A tryptophan projecting from a loop was the most distinctive residue of the site studied on bacterial glycerol-3-phosphate dehydrogenase. An antibody Fv was modelled against this loop and the nearby helices, and each mutant was made from, and compared with, the best design so far. All structures were computer-generated, and effects on binding were predicted from them rather than measured.

Target sequence: MHVARIEHLLGRYGSMTSELLAIIKADSTMAEPLPGADDYLRAEVVYATTHEGALHVNDVLTRSTRISIESWDRGVAAAPVVAELMAPILGWSKAEQDAEAKQYLARVEAERLSQEQPDDASADAVRLGLDNAPKAP

Starting Fv: VH: QVQLQQSGPRLVRPSQTLSLTCAISGDSVSSTGYGWNWIRQSPSRGLEWLGYTYYKSRWNNDYAVSVKSRITVNPDTSRNQFTLQLNSVTPEDTALYYCARALGRGGLNYWGQGTLVTVSS VL: QSALTQPASVSGSPGQSITISCTGTSSSDIRYPPVSWYQQHPDKAPKVLLYYGIPDDSGVSSRFSGSKSGNTASLTISGLQAEDQADYHCSSYTSSNGVVFGGGTKLTVL

Co-folded model of the target and the binder:
């Protein structure tokens, strides 16, 4: 693992860094970065789910990490991988895994569209329809 | 719906610059979270990604290693379009060129109609 | 020299299931990044079938499904129909090469 990765974990997790390292020790692939979010490791998704109560892909990408803000694509490339990592922990079927990723992608699209709307009423309608929004392309 | 409409010359002479334009409707070129891509297709090399531009705090680019020294992809926010410039073309640059919007780094979900560009004397 | 390896062609009869493979190379590892699949009919632009491995709900048949095992992704088409005859491309990305494509697979429906 690269030294900058260790410094990243210490800065973010402090004394809980040992928990992240234990996850990586158990499965070395957990030291790999998330796609489109090179500053975040696969282990951080596992930790968010097992230790911080993440229940949805959105929780990981918007709250447990800052990927939704920091990545230029708002975490779109990472979302399917985040779902894949959460699925065995939360007991998701493949269909539930796919639905979680799609729901996140739909949320990203709805938020992007609200930023393009000419007025607040139109933007609010887009955001409020998120759970009923069309599936992401 | 998002639509991408391509324009530009179909014949370019060797050593000249190939310039293509992709006009966007139903979306903004400055929208964050999307990449604005150029891809080409030839019988010998299949589909080949050339590069993209995207907006995050400022305009950013990334280009395929094979063309990096010769390519520029530029947004034009006033016309809501983006362009490809490929310098010093050779006959090996003959291909069907596409523009495409990416959701993320590889989800090319809207494509232009394609422009067949021939590089020949 | 595609960054991702696909068979040049596959064929099947109506009603059969077929699988198209897409394997990463040393320079284009696809164990971790998402893989996308595109369908391209003659004289048309490619159209995304599986967006980051997730079925596109906007009219893509449930007959198209994707899976990945290690460094190999697979597109499975069940219940083949005549309109499935097309070229199929896989795609992914790397930090070193950007977006990469497979060489394409021509599907013939007999």
């Amino acid at each position: 693992m690269h030294v900058a990765r260790i410094e990243h974990l210490l800065g973010r997790y402090g004394s809980m860094t040992s928990e992240l390292l234990a996850i990586i020790k158990a499965d070395s692939t957990m030291a790999e970065p998330l796609p489109g979010a090179d500053d975040y490791l696969r282990a951080e998704v596992v930790y968010a789910t097992t230790h911080e109560g993440a229940l949805h892909v959105n929780d990981v990408l918007t709250r447990s990490t800052r990927i939704s803000i920091e990545s230029w694509d708002r975490g779109v490339a990472a979302a399917p991988v985040v779902a894949e990592l959460m699925a065995p922990i939360l007991g998701w079927s493949k269909a539930e895994q796919d639905a979680e990723a799609k729901q996140y992608l739909a949320r990203v699209e709805a938020e992007r569209l609200s930023q393009e709307q000419p007025d607040d009423a139109s933007a609010d309608a887009v955001r409020l329809g998120l759970d009923n929004a069309p599936k992401a392309p | 719906q998002v639509q991408l409409q391509q324009s530009g010359p179909r014949l370019v002479r060797p050593s000249q610059t190939l310039s293509l334009t992709c006009a966007i409707s139903g979306d903004s070129v400055s929208s964050t979270g999307y990449g604005w891509n150029w891809i080409r297709q030839s019988p010998s090399r299949g589909l080949e990604w050339l590069g993209y531009t995207y907006y995050k705090s400022r305009w950013n680019n990334d280009y395929a290693v094979s063309v990096k020294s010769r390519i520029t992809v530029n947004p034009d926010t006033s016309r809501n379009q983006f362009t490809l410039q490929l310098n010093s073309v050779t006959p090996e640059d003959t291909a069907l060129y596409y523009c495409a919007r990416a959701l993320g780094r590889g989800g090319l979900n809207y494509w232009g109609q394609g422009t067949l560009v021939t590089v020949s004397s | 020299q595609s960054a991702l390896t696909q068979p040049a062609s596959v064929s099947g009869s109506p009603g059969q299931s077929i699988t198209i493979s897409c394997t990463g190379t040393s320079s284009s590892d696809i164990r971790y990044p998402p893989v996308s699949w595109y369908q391209q009919h003659p004289d048309k632009a490619p159209k995304v079938l599986l967006y980051y491995g997730i079925p596109d709900d906007s009219g893509v048949s449930s007959r198209f499904s994707g899976s990945k095992s290690g460094n190999t992704a697979s597109l499975t088409i069940s219940g083949l129909q005549a309109e499935d005859q097309a070229d199929y491309h896989c795609s992914s990305y790397t930090s070193s090469n950007g977006v990469v494509f497979g060489g394409g697979t021509k599907l013939t429906v007999l």

Numbering ran sequentially along each chain, not by an antibody scheme. Residues marked VH or VL belonged to the binder, and unmarked ones, such as the tryptophan W72, to the target.

VH L103R replaced a CDR-H3 leucine that rested against V76. The mutation was predicted to destabilize the complex, and no reliable binding geometry emerged. A long, charged side chain probably suited the nonpolar valine poorly.

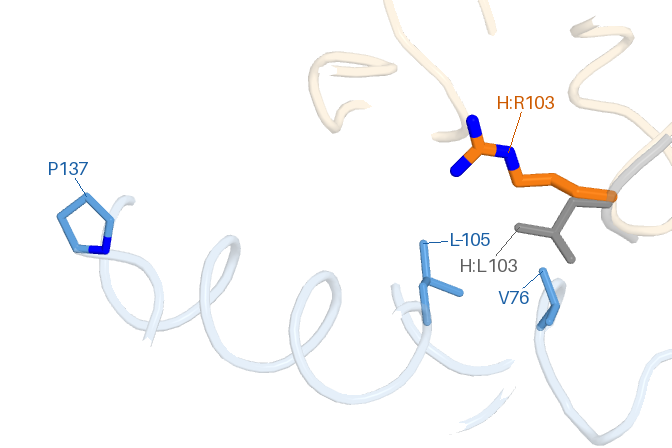
VH L103R is shown near V76 and L105, with the old side chain gray, the new one orange and target residues blue. Each close-up shows one of several predicted models, with close polar atoms joined by dashes; the description keeps to bonds found in a majority of the models.

VH G35V + Y54L + K56F altered the surroundings of W72, which VH G35 grazed and VH Y54 and VH K56 lay against; the lysine also hydrogen-bonded to the backbone of I69 and E70. Predicted binding dropped sharply. The mutant could not be placed with confidence, but crowding, loss of the tyrosine ring and loss of the lysine's bonds were all plausible causes.

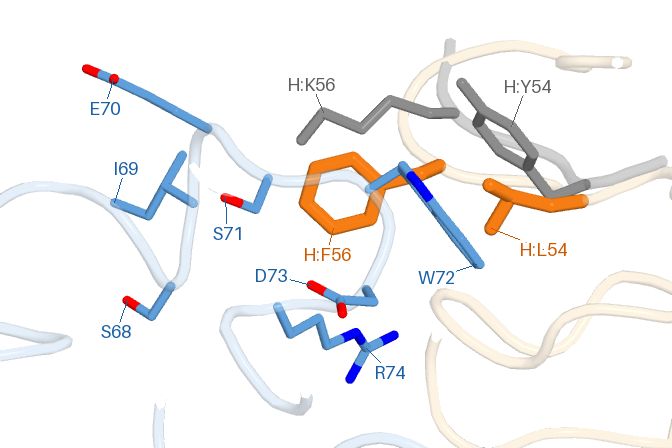
VH Y54L + K56F is shown laid onto the earlier design's pose, beside I69, E70 and W72.

VH Y52V + Y54M exchanged CDR-H2 tyrosines that met W72, the former only lightly. The predicted consequence was greatly weakened binding. No dependable pose was found, though the result suggested that aliphatic side chains could not stand in for aromatic rings around the tryptophan.

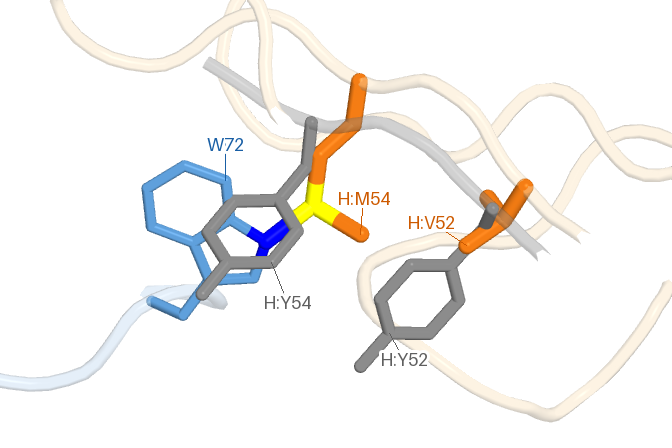
VH Y52V + Y54M is shown with W72.

VH S31V changed a CDR-H1 serine that touched R112 and hydrogen-bonded to it and E116. The mutation stabilized the modelled complex and was carried forward. Valine lay against both residues, while VH T32 gained hydrogen bonds to Q115 and the VH G33 backbone bonded to R112. That arginine lost its salt bridge to VH D27 but also its proximity to the like-charged VH R101. The benefit may have come from this resettling of the loop as much as from valine itself.

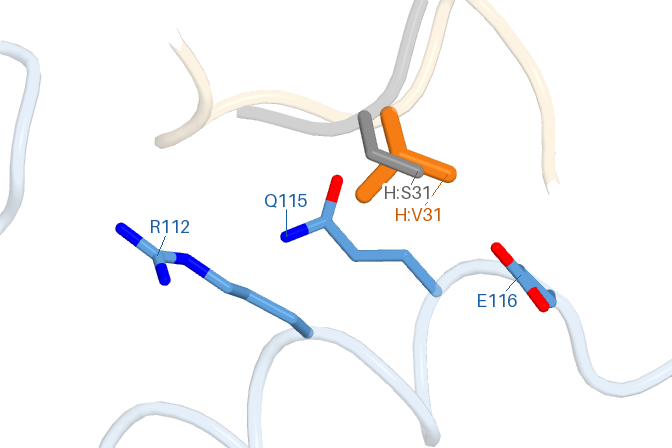
VH S31V is shown with R112, Q115 and E116.

VH L103H + VL P33N replaced a leucine that now only skimmed V76, E109 and R112, and a CDR-L1 proline that brushed P35. Predicted binding stayed about level, and the pair was not kept. Histidine settled against V76, and asparagine remained marginal. CDR-H1 traded its new hydrogen bonds for earlier contacts with R112 and W72, so gains and losses may have cancelled.

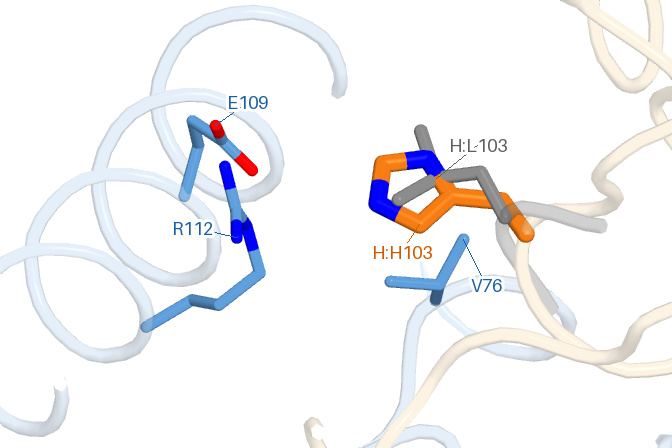
VH L103H is shown with V76, E109 and R112.

VH R105Y + VL Y32F + VL D57E changed a CDR-H3 arginine lying on G36 and W72, a CDR-L1 tyrosine against T29, E32 and R42, and a CDR-L2 aspartate salt-bridged to K102. The predicted consequence was greatly strengthened binding, and all three mutations were kept. VH Y105 extended the packing to D73 and A77 and hydrogen-bonded to W72 and, through its backbone, D73; VH Y52 also gained a bond to W72. VL F32 kept the same neighbours, while VL E57 made no lasting contact. The fuller fit around W72 was a likely contributor, although no mutation was tested alone.

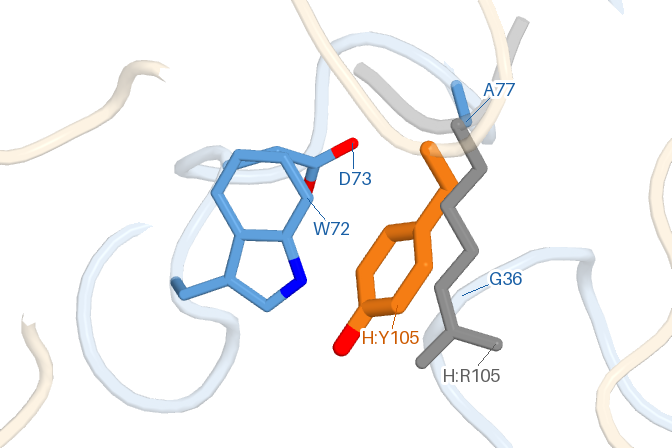
VH R105Y is shown with G36, W72, D73 and A77.

VH Y105R + VL F32Y reverted the tyrosine bonded to W72 and D73 and the phenylalanine against T29, E32 and R42. The pair was predicted to destabilize the complex severely. Arginine reached only G36 and W72, VH Y52 lost its hydrogen bond, and the VL ring's contacts were unchanged. Since VL E57 remained, the preceding gain apparently depended on one or both reverted positions.

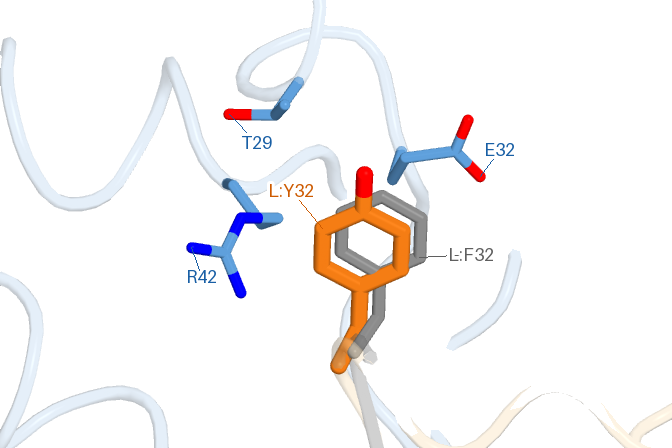
VL F32Y is shown with T29, E32 and R42.

VH Y105W + VL Y93R replaced the same tyrosine at W72 and D73, along with a CDR-L3 tyrosine that grazed G36. Computed binding dropped. The new tryptophan lay on P35, G36 and A77, giving up W72 and D73; VH Y52 lost its bond to W72, and the arginine found no stable partner. The larger ring may not have fitted where tyrosine had.

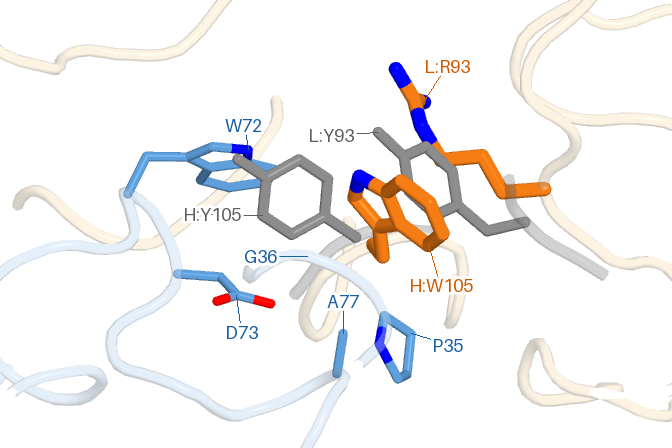
VH Y105W + VL Y93R is shown with P35, G36, W72, D73 and A77.

VH V31S + VH G33N + VL F32Y changed the valine on R112 and E116, the glycine whose backbone bonded to R112, and the ring against T29, E32 and R42. Much weaker binding was the predicted consequence. Serine scarcely reached E116 and, although asparagine bonded to R74 and touched R112, VH T32 lost hydrogen bonds to R74 and Q115. A disturbed CDR-H1 was a plausible cause, but a cost from VL Y32 could not be excluded despite its unchanged contacts.

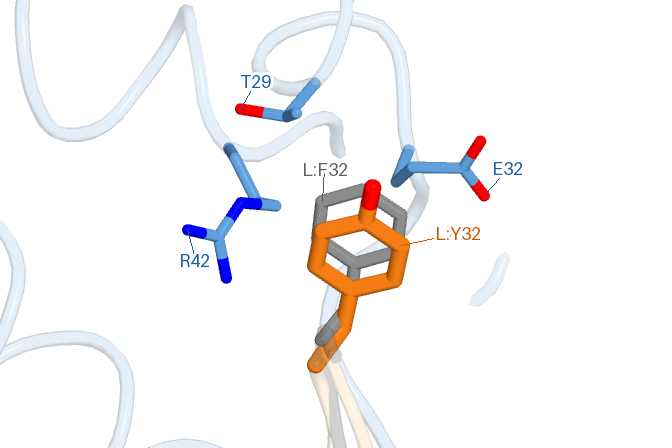
VL F32Y is shown beside T29, E32 and R42.

VH Y105K + VL S95R replaced the tyrosine spanning G36, W72, D73 and A77, and a CDR-L3 serine at the edge of D38. The mutations destabilized the modelled complex. Arginine formed a salt bridge with D38, but lysine retained only the packing on G36 and W72. The new charge pair seemingly could not repay the loss of the tyrosine.

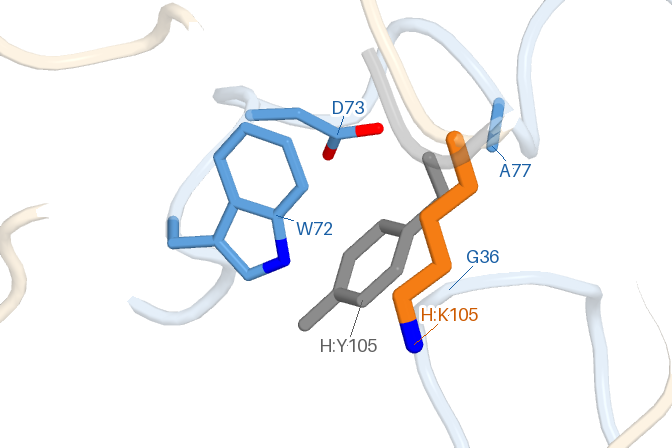
VH Y105K is shown with G36, W72, D73 and A77.

VH T32Y + Y52F changed a threonine hydrogen-bonded to R74 and Q115 and a tyrosine that touched and bonded to W72. Expected binding stayed roughly level, and neither mutation was adopted. VH Y32 lost R74 but leaned on Q115 and kept its backbone bond there, while VH F52 still met W72. The ring at VH 52 therefore appeared to matter more than its hydroxyl.

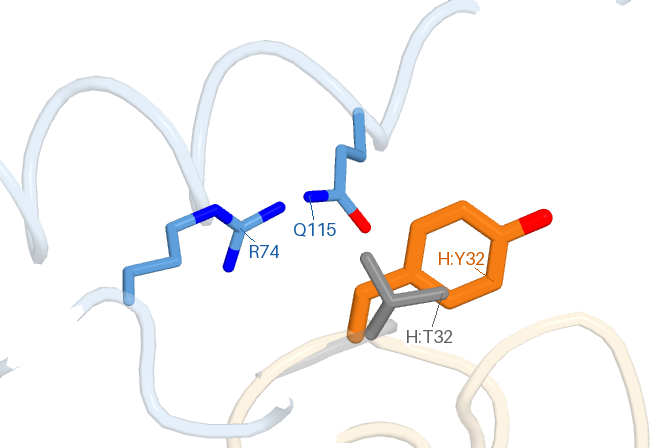
VH T32Y is shown with R74 and Q115.

VH G35V, now made alone, enlarged the CDR-H1 glycine that lightly touched W72. It was predicted to destabilize the complex severely, and no trustworthy pose was obtained. There was probably no room for a branched side chain, or the loop needed glycine's flexibility. This mutation could by itself have accounted for the earlier triple mutant's loss.

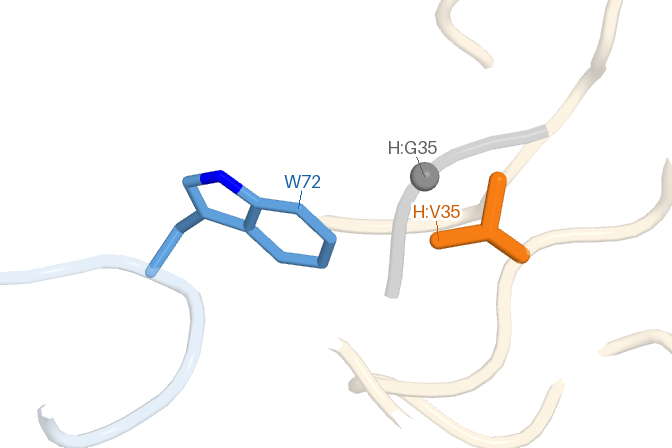
VH G35V is shown with W72.

VH Y54W + VL N97K replaced a tyrosine against W72 and a CDR-L3 asparagine with no persistent target contact. The predicted consequence was strengthened binding, and both mutations were carried forward. VH W54 stayed on W72, and the lysine remained unengaged. Elsewhere, VH L103 gained packing against R112 and VL P34 against P80, while VH T32 lost its backbone bond to R74. A broader aromatic face on W72 was the likelier explanation, though an indirect effect of the lysine remained possible.

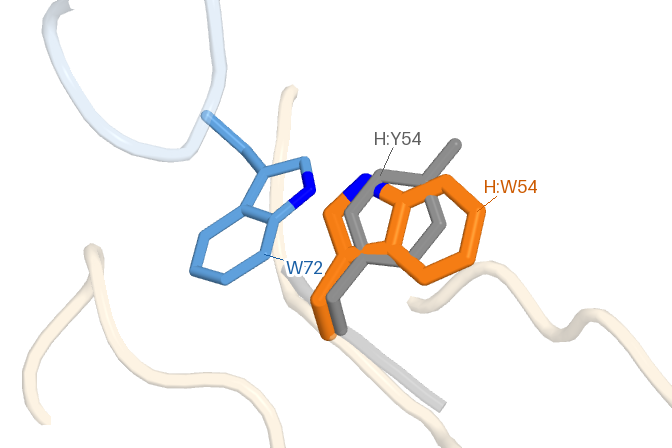
VH Y54W is shown with W72.

VH G26A + L103H changed a CDR-H1 glycine with no lasting target contact and the leucine that now touched V76 and R112, bonding to the latter through its backbone. The pair strongly destabilized the modelled complex. Alanine stayed unengaged, histidine kept only V76, and the Fv shifted, regaining some starting CDR-H1 contacts but losing the bonds from VH G33 to R112 and VH Y52 to W72. Because histidine had been tolerated earlier, either the leucine had become more important or alanine had strained CDR-H1.

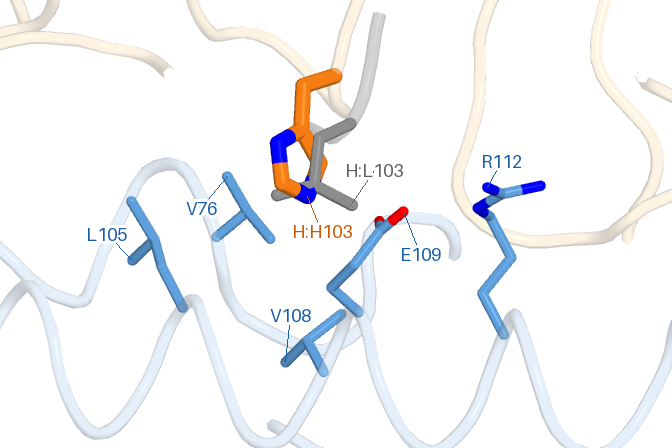
VH L103H is shown among V76, L105, E109 and R112.

VL F32L + P34M altered the CDR-L1 ring against T29, E32 and R42 and the proline against P35 and P80. Predicted binding fell steeply. Leucine only brushed E32, and methionine kept just P35. Although VL R31 gained a salt bridge to E32 and VL P33 reached V81, VH L103 lost its packing and VH Y52 its bond to W72. The flat ring, the rigid proline or both may have helped seat the entire Fv.

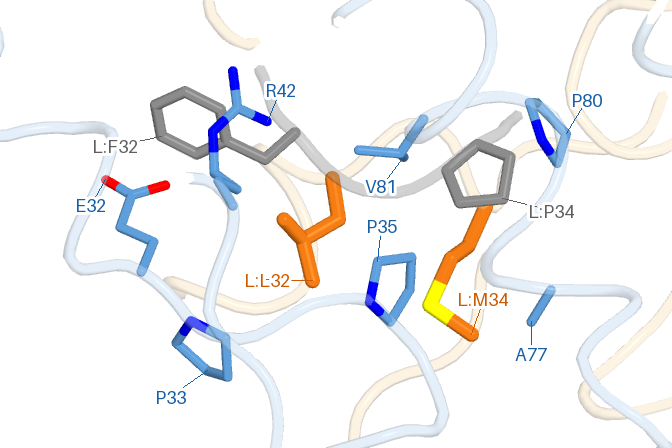
VL F32L + P34M is shown with E32, P35, R42, P80 and V81.

VH D27H + V31N replaced an aspartate near the like-charged E116 and the valine against R112, Q115 and E116. Binding was predicted to be essentially preserved, and the best design so far was retained. Both new side chains touched and hydrogen-bonded to E116, and asparagine also bonded to the R112 backbone. These polar contacts and relief of the repulsion may have offset the lost valine packing.

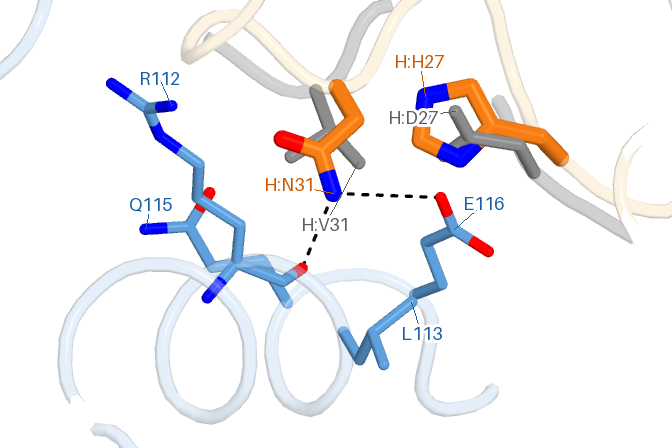
VH D27H + V31N is shown with R112, Q115 and E116.

VH V31S + W54Y + L103R changed the valine on R112, Q115 and E116, the tryptophan on W72 and the leucine on V76 and R112. The combination was predicted to destabilize the complex. Serine bonded to E116, tyrosine still met W72, arginine kept only the backbone bond to R112, and VL contacts around V76 and P80 rearranged. Reduced nonpolar packing was a reasonable explanation, though it could not be assigned to one mutation.

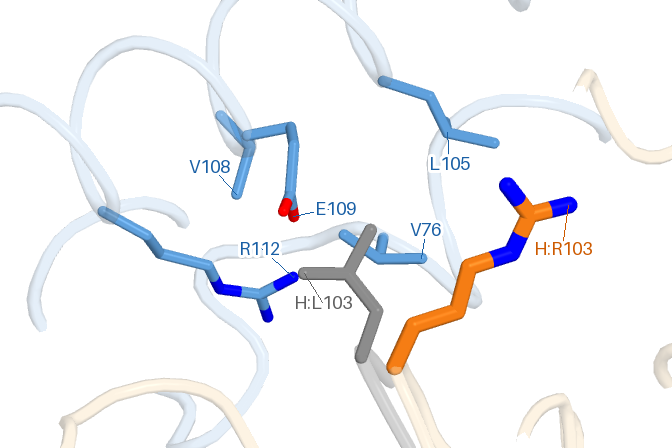
VH L103R is shown with V76, E109 and R112.

The best design overall carried VH S31V + Y54W + R105Y and VL Y32F + D57E + N97K. Its interface was modelled with confidence, and its predicted binding was far better than that of the starting Fv.

Final Fv: VH: QVQLQQSGPRLVRPSQTLSLTCAISGDSVSVTGYGWNWIRQSPSRGLEWLGYTWYKSRWNNDYAVSVKSRITVNPDTSRNQFTLQLNSVTPEDTALYYCARALGYGGLNYWGQGTLVTVSS VL: QSALTQPASVSGSPGQSITISCTGTSSSDIRFPPVSWYQQHPDKAPKVLLYYGIPDESGVSSRFSGSKSGNTASLTISGLQAEDQADYHCSSYTSSKGVVFGGGTKLTVL

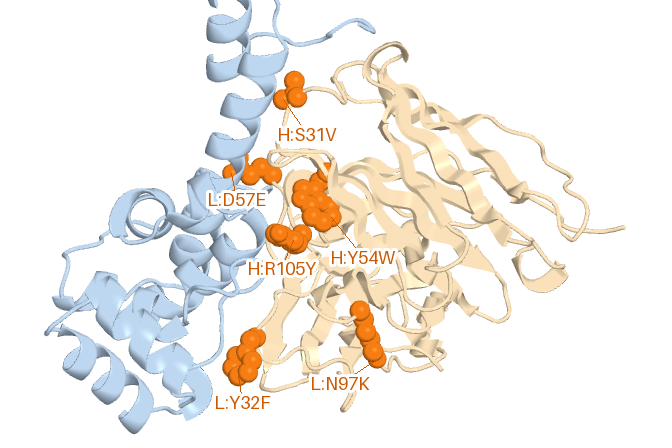
The whole final complex is shown with the target pale blue, the binder pale orange and side chains that differ from the start as orange spheres.

Taken together, the predictions favored an aromatic enclosure for W72: tyrosine at VH 105, which also engaged D73, a ring at VH 52 and preferably tryptophan at VH 54, with VH K56 alongside and glycine at VH 35. Along the helix bearing R112 and E116, they favored valine over serine at VH 31, although asparagine paired with VH H27 did about as well, and leucine at VH 103 to span V76 and R112. VL F32 and VL P34 were the preferred pair for the surface around T29, P35, R42 and P80, while VL E57 and VL K97 had no demonstrated role. The predictions argued against valine at VH 35 and arginine at VH 103 and, on evidence from combined mutations only, against aliphatic replacements for the CDR-H2 rings or that CDR-L1 pair, and against arginine, lysine or tryptophan at VH 105.